A tyrosine on a loop near the amino terminus of Cmr5, a CRISPR type III-B/RAMP module-associated protein from Cyanobacteriota, offers its ring beside a patch of helical surface. That site is the target of a 66-residue minibinder.

Target sequence: MTQPNDTQEEKGWQPYSLDYYAQEIVLKHRDKNNVLNESHKMRMAVAYGLERFWGEHLRLQRENLDKSQYWKDVWDKLAEILGDSEIILPNHNVTSNLPDKTPEEKRRKQADETKKIQAMAKAIWSMQLSEQRVALMVLTQFCDSLVWWTQRYKTKNN

Starting binder: MTEKEESIKELREQFKKAEEAVARGDKEEVADYKKIMLAILFAAKKTGSMSKEETLELMDRTAETN

Folding the sequences together gives this model.
Amino acid sequence: MTQPNDTQEEKGWQPYSLDYYAQEIVLKHRDKNNVLNESHKMRMAVAYGLERFWGEHLRLQRENLDKSQYWKDVWDKLAEILGDSEIILPNHNVTSNLPDKTPEEKRRKQADETKKIQAMAKAIWSMQLSEQRVALMVLTQFCDSLVWWTQRYKTKNN
Amino acid sequence: MTEKEESIKELREQFKKAEEAVARGDKEEVADYKKIMLAILFAAKKTGSMSKEETLELMDRTAETN
Repeated sequence: MTQPNDTQEEKGWQPYSLDYYAQEIVLKHRDKNNVLNESHKMRMAVAYGLERFWGEHLRLQRENLDKSQYWKDVWDKLAEILGDSEIILPNHNVTSNLPDKTPEEKRRKQADETKKIQAMAKAIWSMQLSEQRVALMVLTQFCDSLVWWTQRYKTKNN
Repeated sequence: MTEKEESIKELREQFKKAEEAVARGDKEEVADYKKIMLAILFAAKKTGSMSKEETLELMDRTAETN
């Protein structure tokens, strides 16, 4: 038995594989119109912090669902990666299950979603400062990878 | 030498290389060395050779390397 390769081989021996995960996400989105251009915006957005980065998928829901999903996929994967080291990146579901058939029901559903969004923001702000810095460093490197793979897979129709 | 001691030795070497890259102003090299440092730390945590507290401290120091 060689060096502790079992931790590496179980994951395809890529236990910290930002490039692998970035390629996977880029390939998922590469055929969607203008979606991969969001990689460069993500890379710039890390300068504004975790909450602003997370919030972009909410803003984009009203503009472009494919772009919104790309940002969400990145956050979801970041949470998974950090969780492997017991760094808990908040990733609450902010969608309400309340009915929305009547105007009154729609108002209650919107209030429920607002409460969930506020709880998510508070959770991010409450992270230990060192965990926030590590999360931002990982996110930055992840976004560098996303940009790199975007340049490899982007078509003229993106 | 334990798995922990081997990881710390390799981390020390990578920190030194990263600091030399900082002095040269080579941001791409700095990022590459930080990627290696993170890979060592995530692996050390996953295998249990380092605790969360130990790996978080060193990851934070990695983040401070600019």

Nothing here is measured: the structures are predicted, and every verdict on binding reflects how a model rates the interface.

The tyrosine is the target's Y16, and the binder's second helix meets it with L38, A39 and F42. The F42 ring also reaches the target's I81, S85 and V138, while the binder's third helix lies across target residues V134 and M137. Salt bridges join the binder's K35, K45, K52 and D60 to the target's D19, E86, E131 and R133, respectively. Each variant carries mutations in the binder and is built from, and compared with, the best design so far, called the incumbent.

With L38K+K46N+L56H, predicted affinity falls sharply. In the starting design, binder L38 rests on the target's Y16 and M137, binder L56 lies against the target's S130 and E131, and binder K46 only grazes target K11. The variant has no reliable placement. Trading two interface leucines for polar residues is a plausible cause, though the mutations cannot be separated.

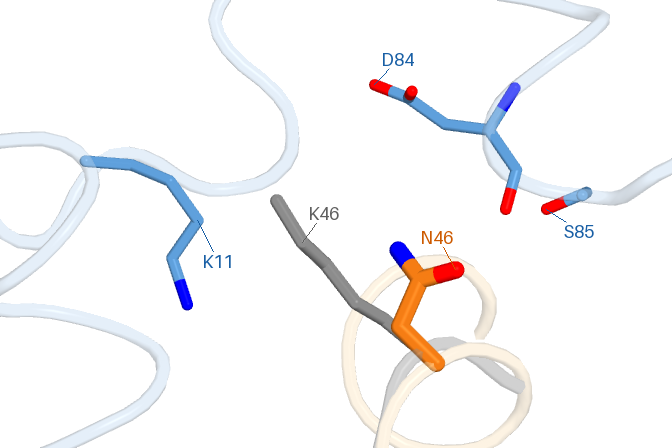
K46N overlaid on the earlier pose near target K11, D84 and S85, with the old side chain gray, the new one orange and target residues blue. Each close-up shows one of several predicted models, with close polar atoms joined by dashes; the discussion ignores those that don't recur across predictions.

E64M is superior by the score and becomes the incumbent. The glutamate has no lasting contact, whereas the methionine lies against the target's R133, which binder A63 now touches too. An arginine offers a hydrocarbon stem and a flat face as well as a charge, and a flexible nonpolar side chain may take advantage of them.

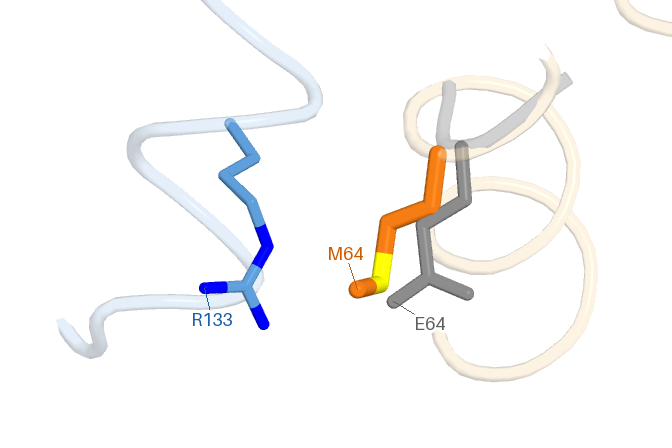
E64M beside target R133.

F42W+L56F+A63V proves far inferior by the score. Each mutation enlarges a residue already in contact: F42 at the patch around target Y16, L56 at target E131, and A63 at target R133 and M137. The model no longer settles on a binding mode, perhaps because at least one of these sites lacks spare room.

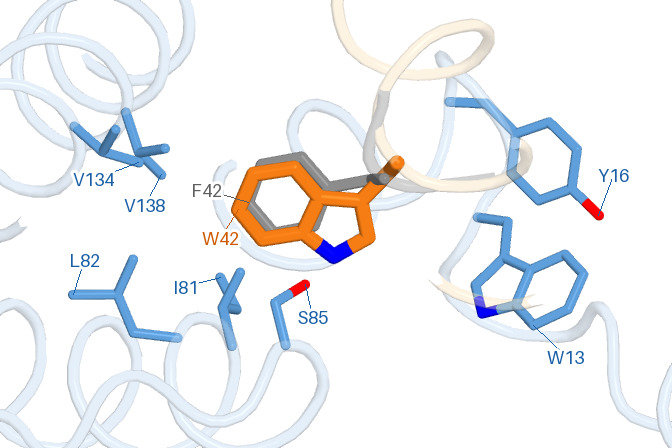
F42W among target Y16, I81, S85 and V138.

Predicted affinity drops steeply for K46V+E54R+T62V, and the pose becomes uncertain. In the incumbent, K46 skims the target's W13 and Q14, E54 has no regular partner, and T62 leans on target M137. Valine is close to threonine in size and shape, so these contacts offer little explanation for so large a loss.

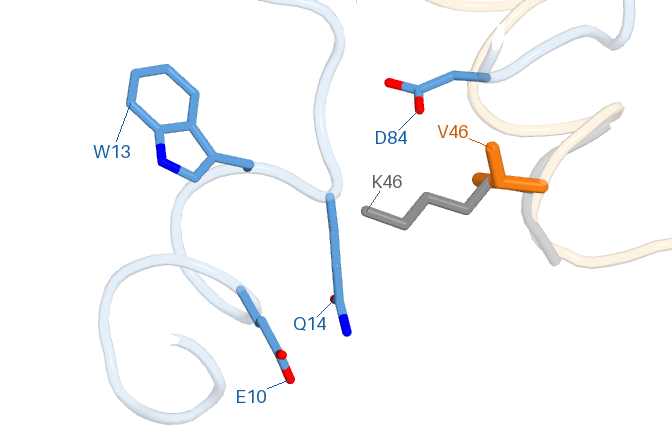
K46V overlaid on the earlier pose, near target E10, W13, Q14 and D84.

T62W alone is far inferior by the score. The threonine sits against the target's M137, and with tryptophan in its place no dependable complex emerges. The likely reading is that an indole is too bulky to fit between the third helix and that methionine.

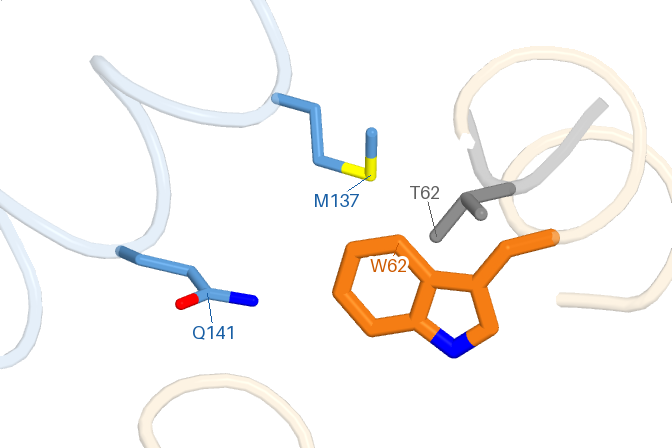
T62W beside target M137 and Q141.

K34Q+A43S+L56Q brings a large fall in predicted affinity and leaves the binding mode unresolved. Beforehand, binder K34 lies on target M137 and binder L56 on target E131, while A43 makes no consistent contact. Glutamine offers less hydrocarbon surface than either leucine or the stem of lysine, which could weaken both contacts.

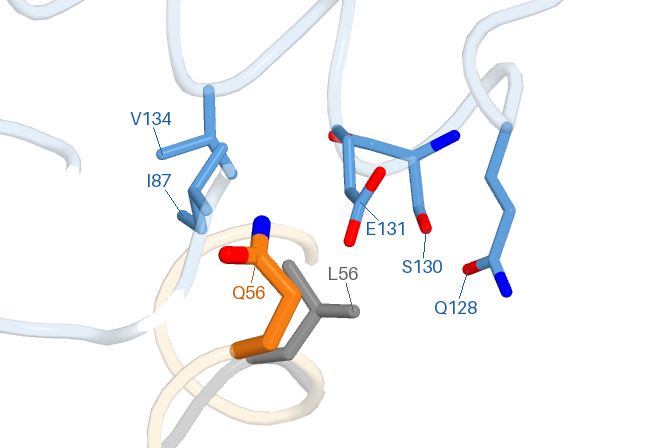
L56Q overlaid on the earlier pose, among target I87, S130, E131 and V134.

Predicted affinity rises with K35R, which joins E64M in the incumbent. The lysine forms a salt bridge with the target's D19, while the arginine instead settles against the target's Q141. Its broad guanidinium group may suit the glutamine's flat amide, and the salt bridge appears to be dispensable.

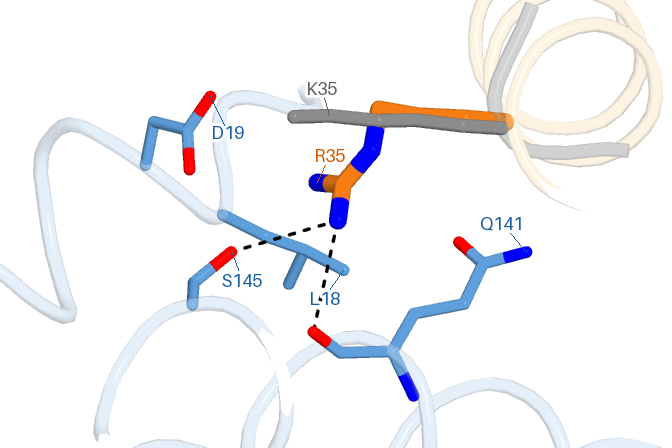
K35R with target L18, D19, Q141 and S145.

By the score, A39L is inferior. Alanine and leucine both touch the target's Y16, so the larger side chain finds no new partner. The helix probably runs close enough to the ring that the added bulk is awkward to accommodate.

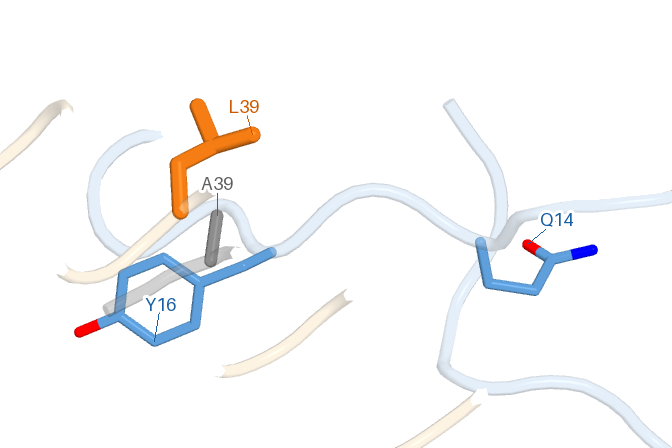
A39L beside target Q14 and Y16.

A39S+T55S+T62A is superior by the score, and all three mutations pass into the incumbent. Binder S39 stays on target Y16, binder A62 stays on target M137, and position 55 remains without a stable contact. Elsewhere, binder L56 loses touch with target S130. The contacts do not explain the gain. A smaller residue at 62 may let the helix sit more comfortably, but no single mutation can be credited.

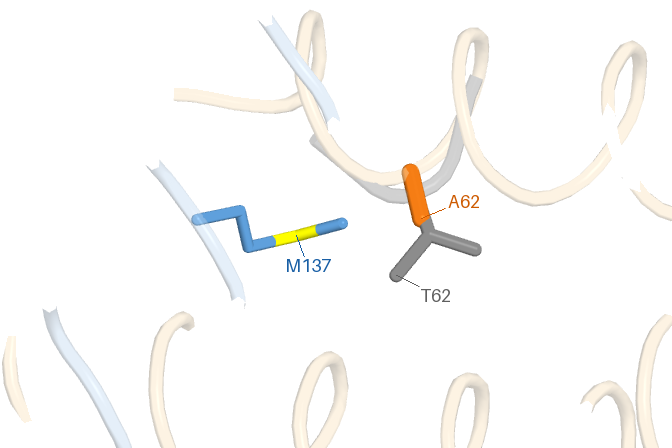
T62A against target M137.

For A43F+K46W+A63W, predicted affinity falls a long way. The incumbent's A43 and K46 merely brush the target around P15, whereas its A63 is seated against target R133 and M137. The variant cannot be placed with any certainty. Large rings might crowd either the target's loop or its helix, and the close contact at position 63 makes that tryptophan a reasonable suspect.

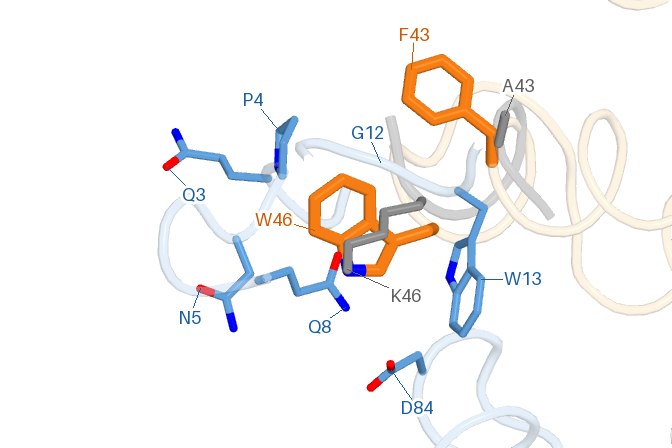
K46W and A43F near target Q8, G12, W13 and D84.

A31G+A43S+L56E is markedly inferior by the score, with no trustworthy pose. Both alanines are marginal to the interface, but binder L56 nestles among the target's I87, E131 and V134. A glutamate there would put a negative charge beside another carboxylate and against nonpolar side chains. Glycine may also loosen the second helix.

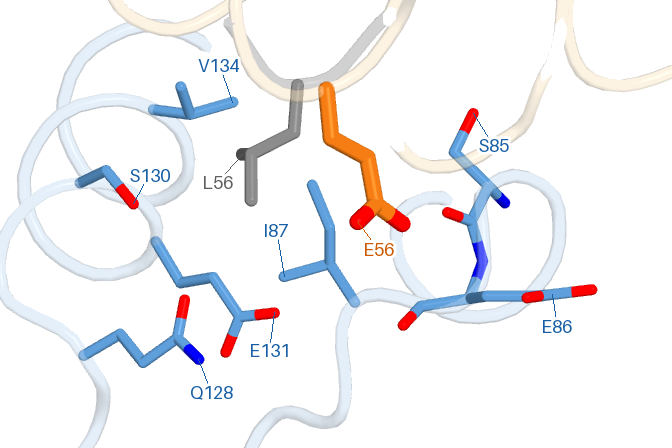
L56E overlaid on the earlier pose, among target I87, E131 and V134.

S39Y+A62M+A63N lowers predicted affinity greatly. Binder Y39 leaves target Y16 to lie against target W13 and hydrogen-bond to its backbone. Binder M62 and N63 still touch target M137, but positions 63 and 64 both lose target R133, and binder F42 loses target V138. The larger side chains seem to displace the binder, at a cost the new hydrogen bond does not repay.

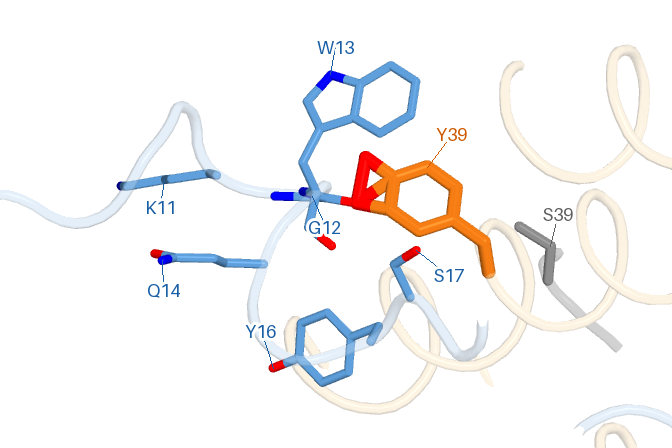
S39Y near target W13, Q14 and Y16.

On its own, A62L is inferior by the score. Leucine keeps the contact with the target's M137, and binder K46 gains one with target Y16, which suggests a shift in how the binder sits. Taken with T62W, this points to limited space at position 62, where leucine costs something and tryptophan much more.

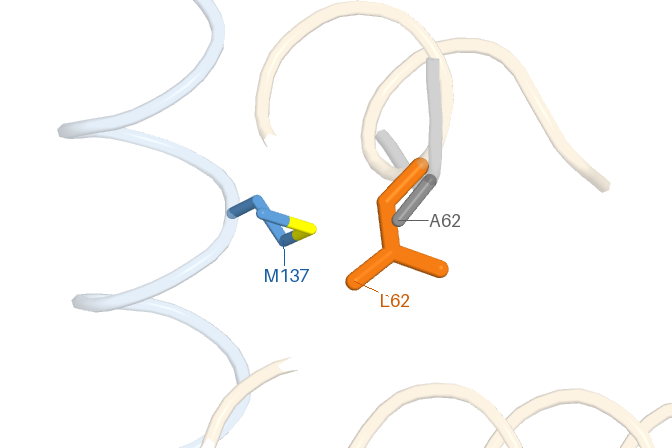
A62L beside target M137, with the old binder overlaid on the new pose.

With F42Y+D60P+A62L, predicted affinity plunges and no convincing complex forms. Proline removes binder D60's salt bridge to target R133 and is apt to distort a helix. Tyrosine adds a hydroxyl where binder F42 meets the target's nonpolar I81 and V138. Either could compound the penalty already seen for A62L.

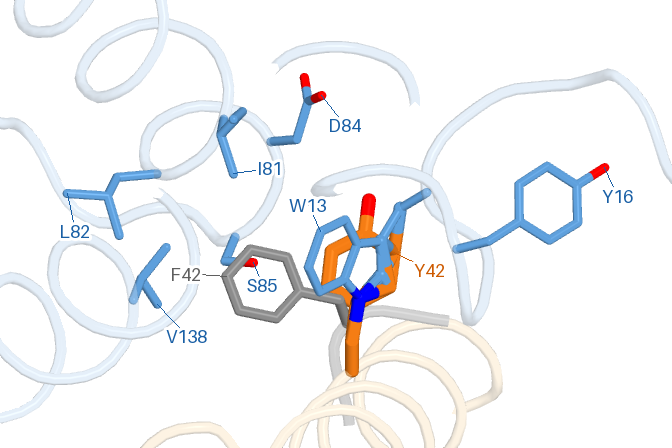
F42Y among target Y16, I81, S85 and V138.

K34Y+F42Y+K45R comes out far inferior by the score, its placement in doubt. The mutations alter the binder's contact with target M137, its ring beside target Y16 and its salt bridge to target E86, respectively. The recurrence of F42Y fits a patch that accepts a hydroxyl poorly, although the accompanying mutations again prevent a firm assignment.

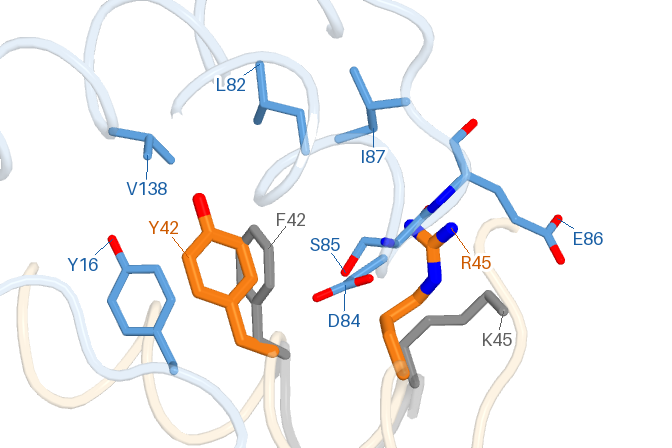
F42Y and K45R overlaid on the earlier pose, with target Y16, S85, E86 and V138.

M59L leaves predicted affinity essentially unchanged, and the incumbent keeps its methionine. Both side chains rest on the target's V134. They are nonpolar and similar in volume, which is apparently enough here despite their different shapes.

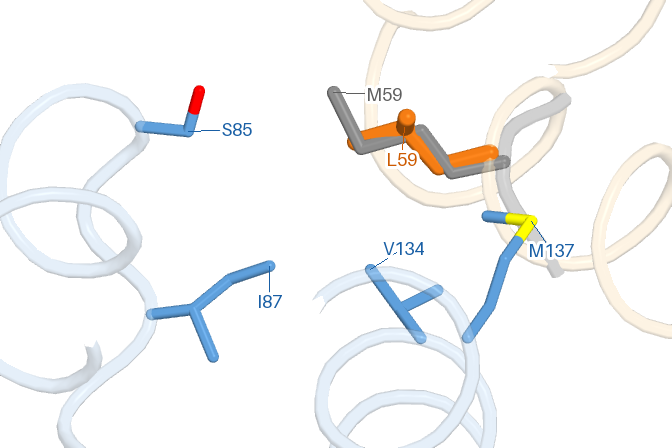
M59L with target S85, I87, V134 and M137.

A steep fall in predicted affinity follows K45M+K46L+L56A, and the model finds no secure pose. Methionine cannot reproduce binder K45's salt bridge to target E86, and alanine would fill little of the space that binder L56 occupies among target I87, E131 and V134. Binder K46 makes only glancing contacts, though its replacement may contribute as well.

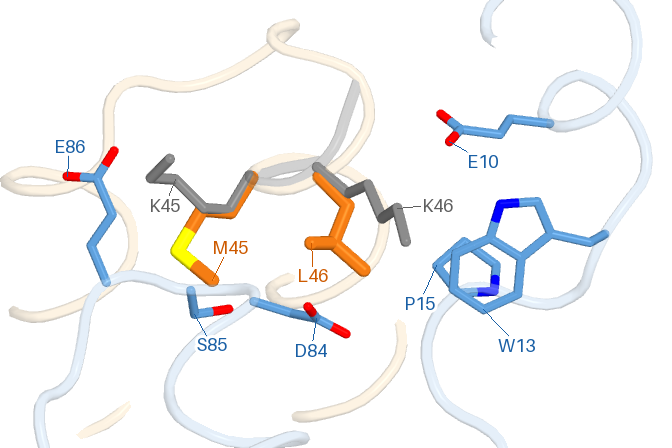
K46L and K45M overlaid on the earlier pose, near target W13, P15, S85 and E86.

R35K+K45E+M64Q is far inferior by the score and yields no well-defined complex. It gives up the arginine on target Q141 and the methionine on target R133, each a predicted gain when introduced alone. It also reverses the charge facing target E86, presumably turning attraction into repulsion.

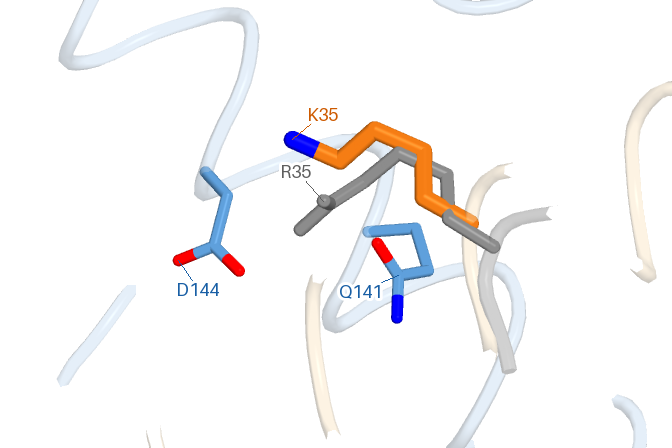
R35K near target Q141 and D144.

The best design overall is K35R+A39S+T55S+T62A+E64M, which is far superior to the starting binder by the score and has a confidently predicted interface.

Final binder: MTEKEESIKELREQFKKAEEAVARGDKEEVADYKRIMLSILFAAKKTGSMSKEESLELMDRAAMTN

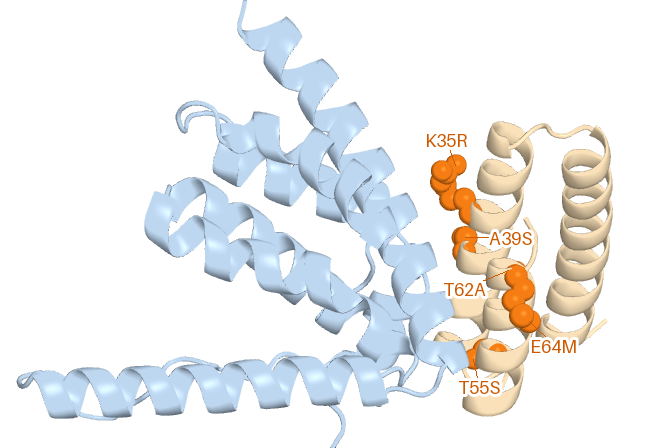
The whole final complex, with the target pale blue, the binder pale orange and the side chains that differ from the start as orange spheres.

The predictions favor a binder whose helices lie close to Cmr5, with a nonpolar core flanked by complementary charges. Binder L38 and F42 carry the contact around target Y16, extending to target M137, I81 and V138. Binder L56 covers target I87, E131 and V134, and either methionine or leucine serves at position 59. Binder K45, K52 and D60 pair with target E86, E131 and R133. Every variant that replaces L38, F42, K45, L56 or D60 loses heavily in predicted affinity, so these are best retained, though none is tested alone.

The clearest individual preferences are for arginine at binder position 35, against target Q141, and methionine at 64, against target R133. Small side chains are favored at 39, facing target Y16, and at 62, facing target M137; the same probably holds at 63. The predictions argue against bulk at those close approaches and, less directly, against polar groups in the nonpolar core or the loss of the positive charge opposite target E86.